Q: The target is an antitoxin Xre/MbcA/ParS-like toxin-binding domain-containing protein from a Chloroflexota bacterium.

Target sequence: MTTVMAVAPIDIREARHILGFTQIQLGAAFGGIRPETISRWERASSRYQLKVRPLHAEIMRQLTQATDLLQELYPDKADRTQFLNTPQRELGNRTPIETILQDPPYGLRDVVHLLGRMAEGIPT

Starting minibinder: MSEELRRRIEEARRRLERLAEEVKRQRAEQYHISILEAIESHLEYIESMVREGEPEEEIEFDLEPLELAEENLERALRRAA

The predicted pose of the binder on its target:
Amino acid sequence: MTTVMAVAPIDIREARHILGFTQIQLGAAFGGIRPETISRWERASSRYQLKVRPLHAEIMRQLTQATDLLQELYPDKADRTQFLNTPQRELGNRTPIETILQDPPYGLRDVVHLLGRMAEGIPT
Amino acid sequence: MSEELRRRIEEARRRLERLAEEVKRQRAEQYHISILEAIESHLEYIESMVREGEPEEEIEFDLEPLELAEENLERALRRAA
């Protein structure tokens, strides 16, 4: 049996800071990871190559896309927070935070797509 | 290990196989294929935990995100069909 772990592709603490998430919220975005596990990941990822399950690595890749786009569009943390908490028509009048936390990992993908369209200057 | 947890793991494998067939049938976009592959690798890890005799609580904890991801992939494939 080949058990596969993947290298975590993101600085998890930095990503959480960019989103303004608690460890509980980030755990929910991963489909129900306990905040203690998020804490361990954050400590490890800042110092070592963290090995994670492939599903979590895929979610982390999407988080990278989301945080990169958020920083491009909203360099100011207050503006990012406002965006993340404002209902969006393209998200069915849900906020980006609500969307990320629902239907992992597909809600996060929806937010990444919205951010990508905004970065291209296409009306949303 | 409880019969309930064993049943859930077996069902996760069967659902994964059905999802793999649906992904192929629809010629689903690459994102769905990537999620399916990640789910498969995650399930293999869970099955290894069972063989190694890992604590049931740890197995169940890893299984819950996988079950959710399968459900959400299935929903996404239905919308795309």
């Amino acid at each position: 049996m080949t058990t596969v772990m993947a290298v975590a592709p993101i600085d998890i603490r930095e990503a959480r800071h960019i989103l303004g998430f608690t460890q509980i919220q980030l755990g929910a975005a991963f489909g129900g990871i306990r905040p203690e596990t998020i804490s361990r990941w954050e400590r490890a990822s800042s110092r070592y190559q963290l090995k994670v399950r492939p599903l979590h690595a895929e979610i982390m890749r999407q988080l990278t896309q989301a945080t990169d786009l958020l920083q491009e569009l909203y360099p100011d943390k207050a503006d990012r927070t406002q965006f993340l908490n404002t209902p969006q028509r393209e998200l069915g009048n849900r906020t980006p935070i609500e969307t990320i936390l629902q239907d992992p990992p597909y809600g996060l993908r929806d937010v990444v797509h919205l951010l990508g369209r905004m970065a291209e200057g296409i009306p949303t | 290990m409880s019969e309930e947890l064993r049943r859930r793991i077996e069902e996760a494998r069967r659902r994964l196989e059905r999802l793999a067939e649906e992904v192929k049938r629809q010629r689903a976009e690459q994102y769905h294929i990537s999620i399916l592959e990640a789910i498969e690798s995650h399930l293999e890890y869970i099955e290894s935990m069972v063989r190694e005799g890992e604590p049931e609580e740890e197995i169940e904890f890893d299984l819950e995100p996988l079950e959710l991801a399968e459900e959400n992939l299935e929903r996404a494939l239905r919308r795309a069909a």

A: All structures and binding outcomes here are computed from models of the complex, not measured.

Q: What happens when the binder takes A38I and H42W?

A: The pair is predicted to impair binding. In the binder's second helix, Ala38 lies against target Pro54 and Leu55, and His42 against target Arg53 and Leu55. The variant has no reliable placement, perhaps because the larger side chains crowd this patch. The starting design remains the parent, the best so far on which each variant is built.

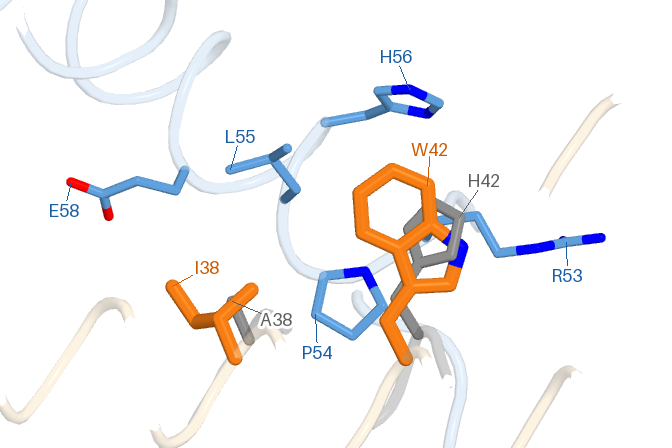
A38I and H42W near target Arg53, Pro54 and Leu55, with old side chains gray, new ones orange and target residues blue. Each close-up shows one of several predicted models, with close polar atoms joined by dashes; the text counts only contacts that most of the models share.

Q: What about E47W with R51E?

A: Predicted binding is essentially unchanged. Neither position in the second helix keeps a steady hold on the target, before or after, which probably explains the tolerance. The parent stays.

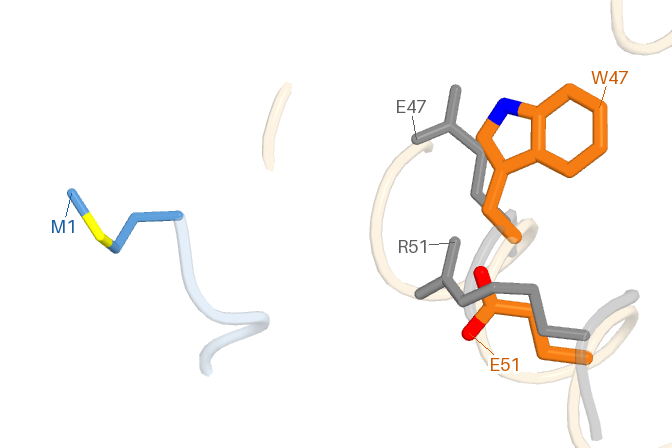
E47W and R51E, shown with target Met1.

Q: And S41W, R51L and R75K together?

A: These are predicted to impair binding and are dropped. Binder Ser41 rests on target Pro54, Arg75 forms a salt bridge with target Asp103, and Arg51 has no steady partner. The variant cannot be placed confidently. Tryptophan's bulk or lysine's different reach could be responsible.

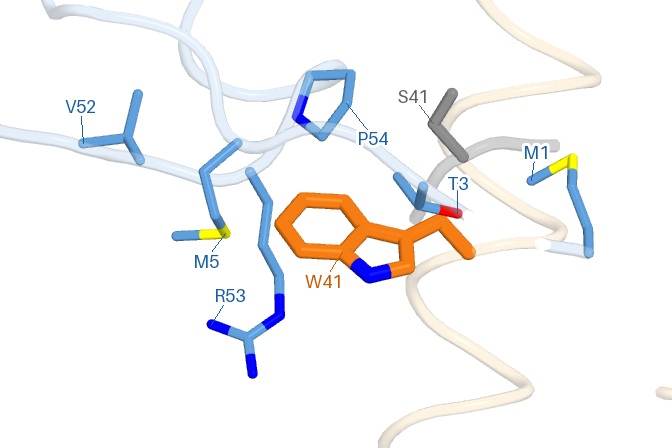
S41W near target Val52, Arg53 and Pro54.

Q: What does H42N do alone?

A: It is predicted to impair binding severely and is not kept. No dependable complex emerges. In this parent, the smaller asparagine may fail to replace the histidine ring's packing against target Arg53 and Leu55.

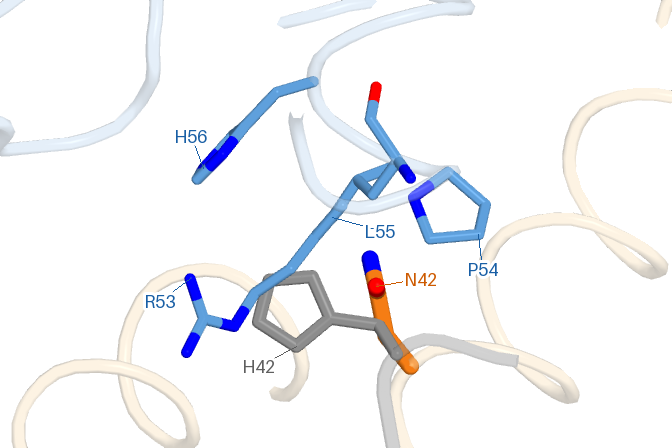
H42N beside target Arg53, Pro54, Leu55 and His56.

Q: How do H32K, F61E and N72Q fare?

A: The prediction is impaired binding, so the parent stands. Binder His32 packs against and hydrogen-bonds to target Tyr106. In the third helix, Phe61 covers target Ile33 and Arg34, while Asn72 touches target Asp103 and bonds to the Pro104 backbone. The variant's position is uncertain, and no single mutation can be blamed.

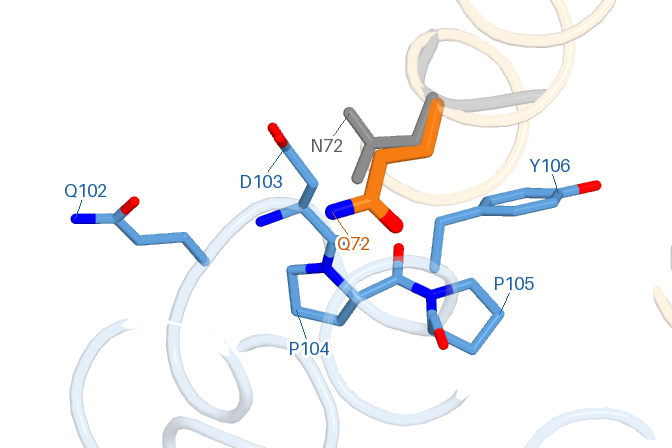
N72Q overlaid on the parent's pose, near target Asp103 and Pro104.

Q: What comes of E29D, L66F and R75E?

A: They are predicted to impair binding sharply and are discarded. Binder Glu29, in a loop, pairs with target Arg109, and Leu66 only grazes target Leu55. No trustworthy arrangement is found. Aspartate may fall short of Arg109, and glutamate at 75 would put like charges together at target Asp103.

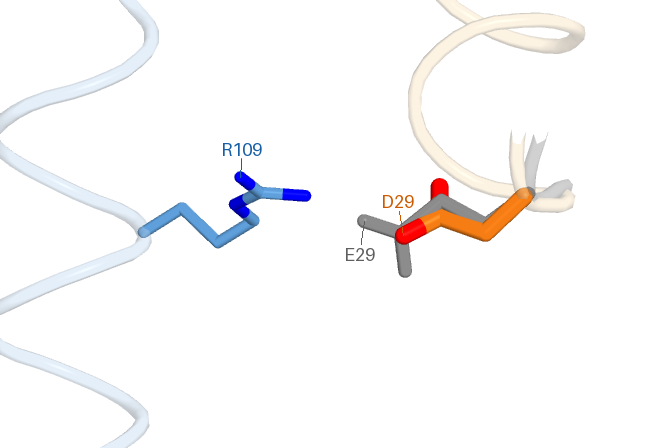
E29D with target Arg109.

Q: And E47D?

A: Binding is predicted to stay about level, and the parent is retained. Neither acid engages the target steadily, and the loss of binder Ala38's contact with target Pro54 appears to matter little.

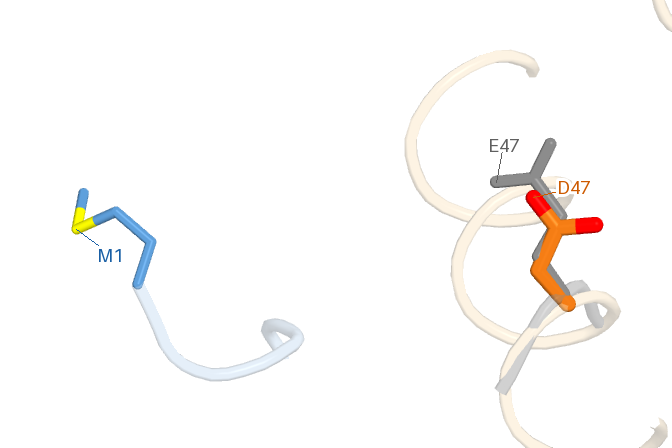
E47D, shown with target Met1.

Q: What about F61E with L66V?

A: This pair is predicted to improve binding and becomes the parent. Binder Glu61 gives up phenylalanine's packing on target Ile33 but still touches Arg34, and hydrogen-bonds to the Arg34 backbone and to Thr37. Binder Val66 only brushes target Leu55, as leucine does, and His42 gains contact with target His56. A polar side chain plausibly suits this edge, though the two mutations are not separated.

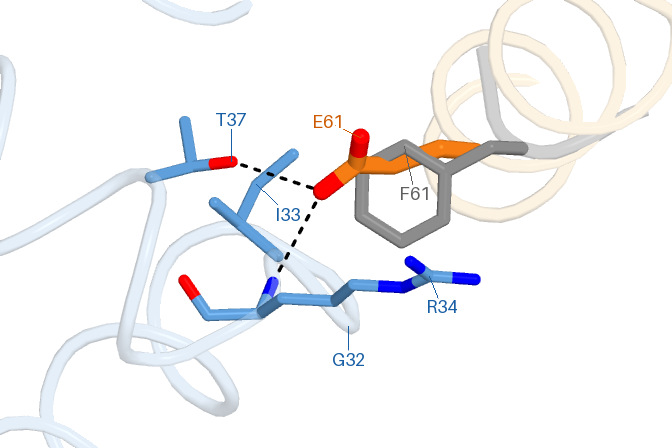
F61E among target Gly32, Ile33, Arg34 and Thr37.

Q: What is the effect of S34L?

A: Binding is predicted to improve, and the mutation carries forward. Binder Ser34 has no steady partner, whereas leucine reaches target Glu58, probably covering more surface. Binder Tyr31 also gains packing and a hydrogen bond with Glu58 while losing its bond to the target Pro105 backbone, and Ile35 lets go of Glu58.

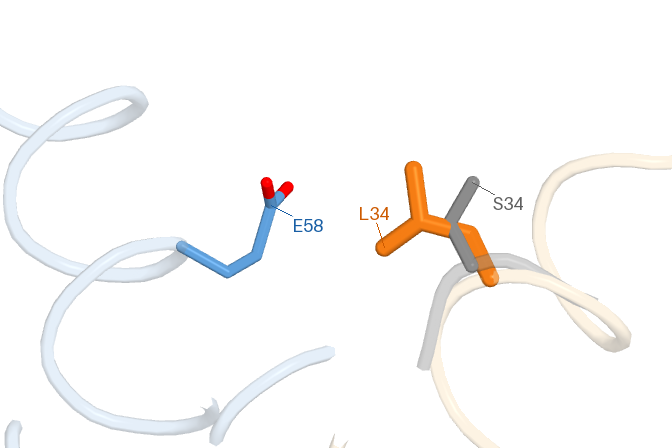
S34L beside target Glu58.

Q: How about A38H, H42N and A69V?

A: Together they are predicted to improve binding, making a new parent. The binder shifts on the target. His38 lies against target Leu55 and His56, Asn42 hydrogen-bonds to target Arg53, and position 69 moves from target Leu55 to Gly31 and Pro105. Binder Tyr31 adds packing on target Leu55 and Pro105 and regains its backbone bond, but loses its bond to Glu58, which binder Leu34 also leaves. Since H42N alone is predicted to hurt, its effect seems to depend on its surroundings.

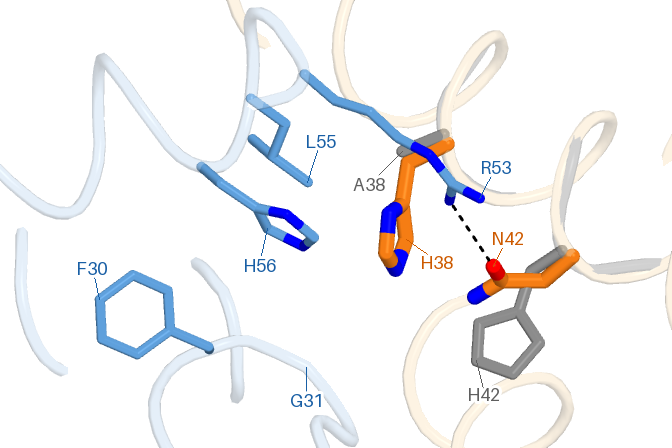
A38H and H42N near target Arg53, Leu55 and His56, with the old binder overlaid on the new pose.

Q: What does H32K do by itself?

A: It is predicted to impair binding greatly and is set aside. The model no longer settles on a complex. Flexible lysine probably cannot reproduce the ring packing and hydrogen bond that binder His32 offers target Tyr106.

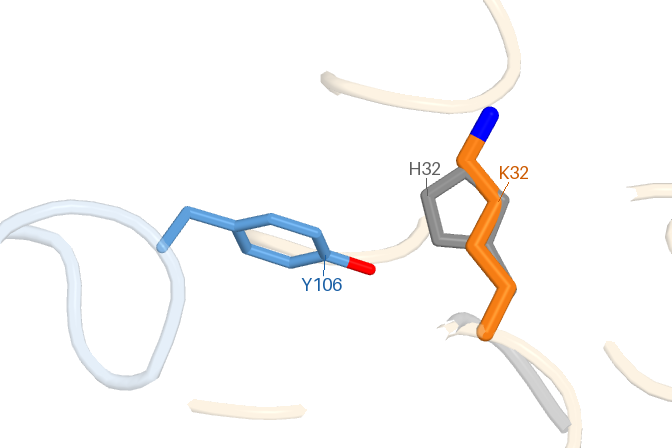
H32K overlaid on the parent's pose, beside target Tyr106.

Q: And E37L with N42D?

A: The pair is predicted to impair binding heavily, so the parent stays. Binder Asp42 does form a salt bridge with target Arg53, and position 37 remains without a steady partner. However, the binder shifts: Tyr31 loses target Leu55, and Leu34 loses its packing on target Pro54 and Leu55. That nonpolar contact may be worth more than the new charge pair.

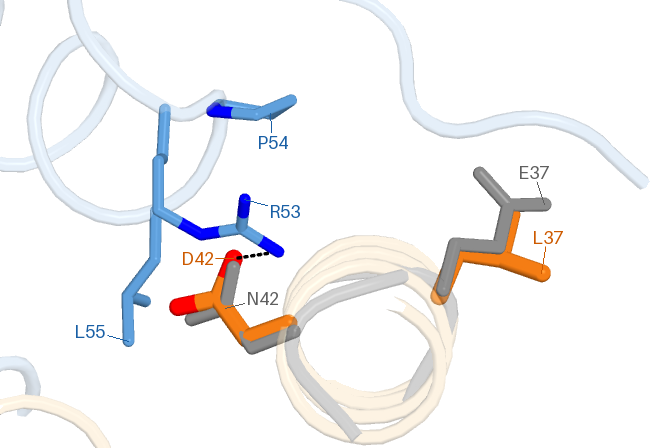
N42D and E37L with target Arg53, Pro54 and Leu55, the old binder overlaid on the new pose.

Q: What follows from I35V and E44D?

A: Improved binding is predicted, and both pass into the parent. Binder Val35 keeps isoleucine's contacts with target Leu55, Pro105 and Tyr106, while Asp44 gives up a faint touch on target Met1. Binder His38 gains a hydrogen bond to target His56, and Asn72 loses contact with target Tyr106. The smaller valine may allow a closer fit, but the contacts do not settle the cause.

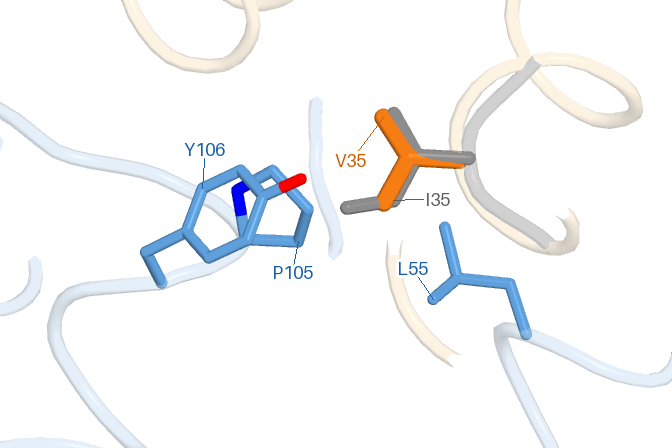
I35V against target Leu55, Pro105 and Tyr106.

Q: What about Y31D, L34E and L73P?

A: This variant is predicted to impair binding drastically and is dropped. Binder Tyr31 spans target Leu55, Glu58, Gln62, Pro105, Tyr106 and Arg109, Leu34 covers target Pro54 and Leu55, and Leu73 meets target Tyr106. No credible placement remains. Acids likely suit this largely nonpolar patch poorly, and proline can disrupt the third helix.

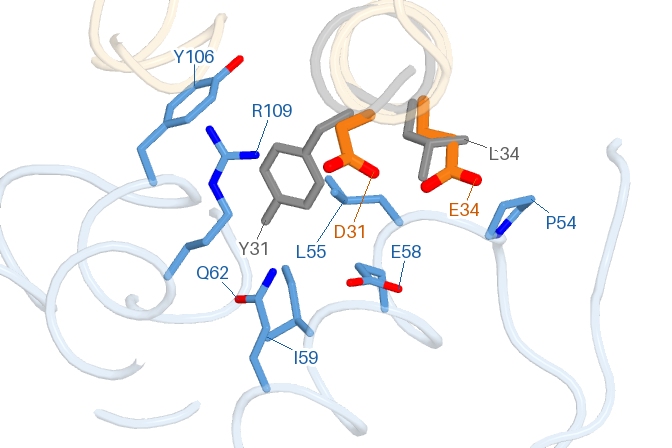
Y31D and L34E overlaid on the parent's pose, near target Pro54, Leu55, Glu58 and Gln62.

Q: And L34S with V69A?

A: A large impairment of binding is predicted, and the parent holds. Both mutations restore starting residues, yet the complex becomes uncertain. The shifted binder may now rely on Leu34 reaching target Pro54 and Leu55, on Val69 reaching target Gly31 and Pro105, or on both.

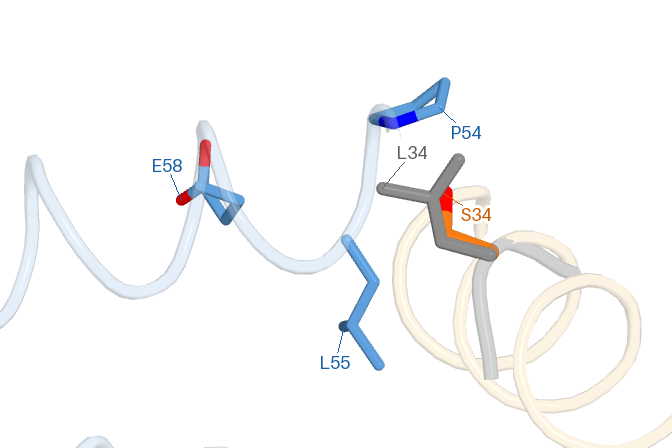
L34S overlaid on the parent's pose, with target Pro54, Leu55 and Glu58.

Q: How do E29R and E61M fare?

A: They are predicted to impair binding strongly and are not adopted. Binder Arg29 loses the salt bridge to target Arg109 and brings a like charge near it, the likelier cause. Binder Glu61 has no steady contact in this parent, and methionine merely skims target Arg34. A new salt bridge from binder Glu58 to that arginine does not compensate.

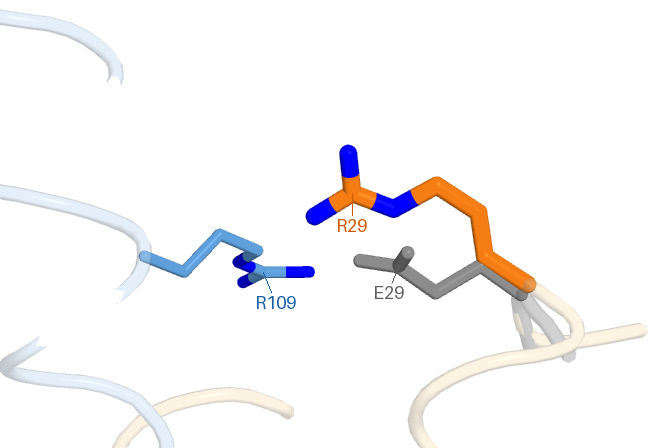
E29R with target Arg109.

Q: What happens with Y31S, L34I and V35G?

A: These are predicted to impair binding markedly, leaving the parent in place. The binder cannot be positioned with confidence. All three original side chains meet target Leu55. Serine and glycine probably leave gaps there and at target Pro105 and Tyr106, while isoleucine's own effect is unknown.

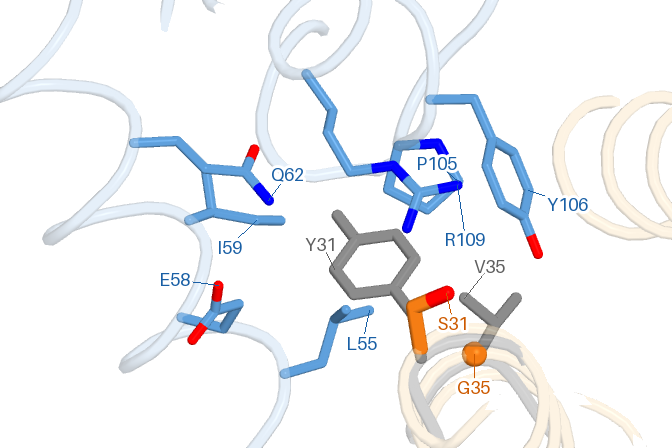
Y31S and V35G overlaid on the parent's pose, near target Leu55, Pro105 and Tyr106.

Q: Which design is best overall?

A: The one carrying S34L, I35V, A38H, H42N, E44D, F61E, L66V and A69V. It is predicted to bind far better than the start, with a confidently modeled interface.

Final sequence: MSEELRRRIEEARRRLERLAEEVKRQRAEQYHILVLEHIESNLDYIESMVREGEPEEEIEEDLEPVELVEENLERALRRAA

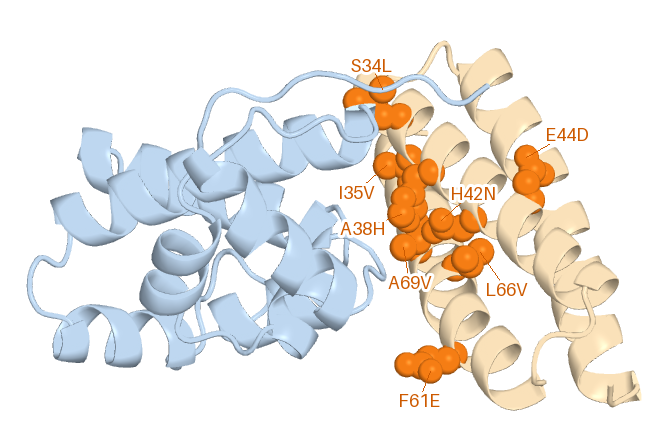
The final complex, with the target pale blue, the binder pale orange and side chains that differ from the start as orange spheres.

Q: What does this target want from a binder?

A: The predictions favor close nonpolar packing over target Pro54, Leu55, Pro105 and Tyr106, supplied by binder Tyr31, Leu34, Val35, Val69 and Leu73. Directed polar contacts surround it: binder Tyr31 bonds to target Gln62, His32 to Tyr106, His38 to His56, Ser41 to Arg53, and Asn72 to the backbone of Gln102 and Pro104. At the rim, binder Glu29, Asp62 and Arg75 complement the charges of target Arg109, Arg34 and Asp103, respectively.

The predictions disfavor lysine at binder position 32. With less certainty, because the mutations come in groups, they also disfavor small or acidic residues in the central patch, tryptophan at 41 or 42, proline at 73, charge reversal at 29 or 75, and a salt bridge gained at the expense of packing on target Leu55.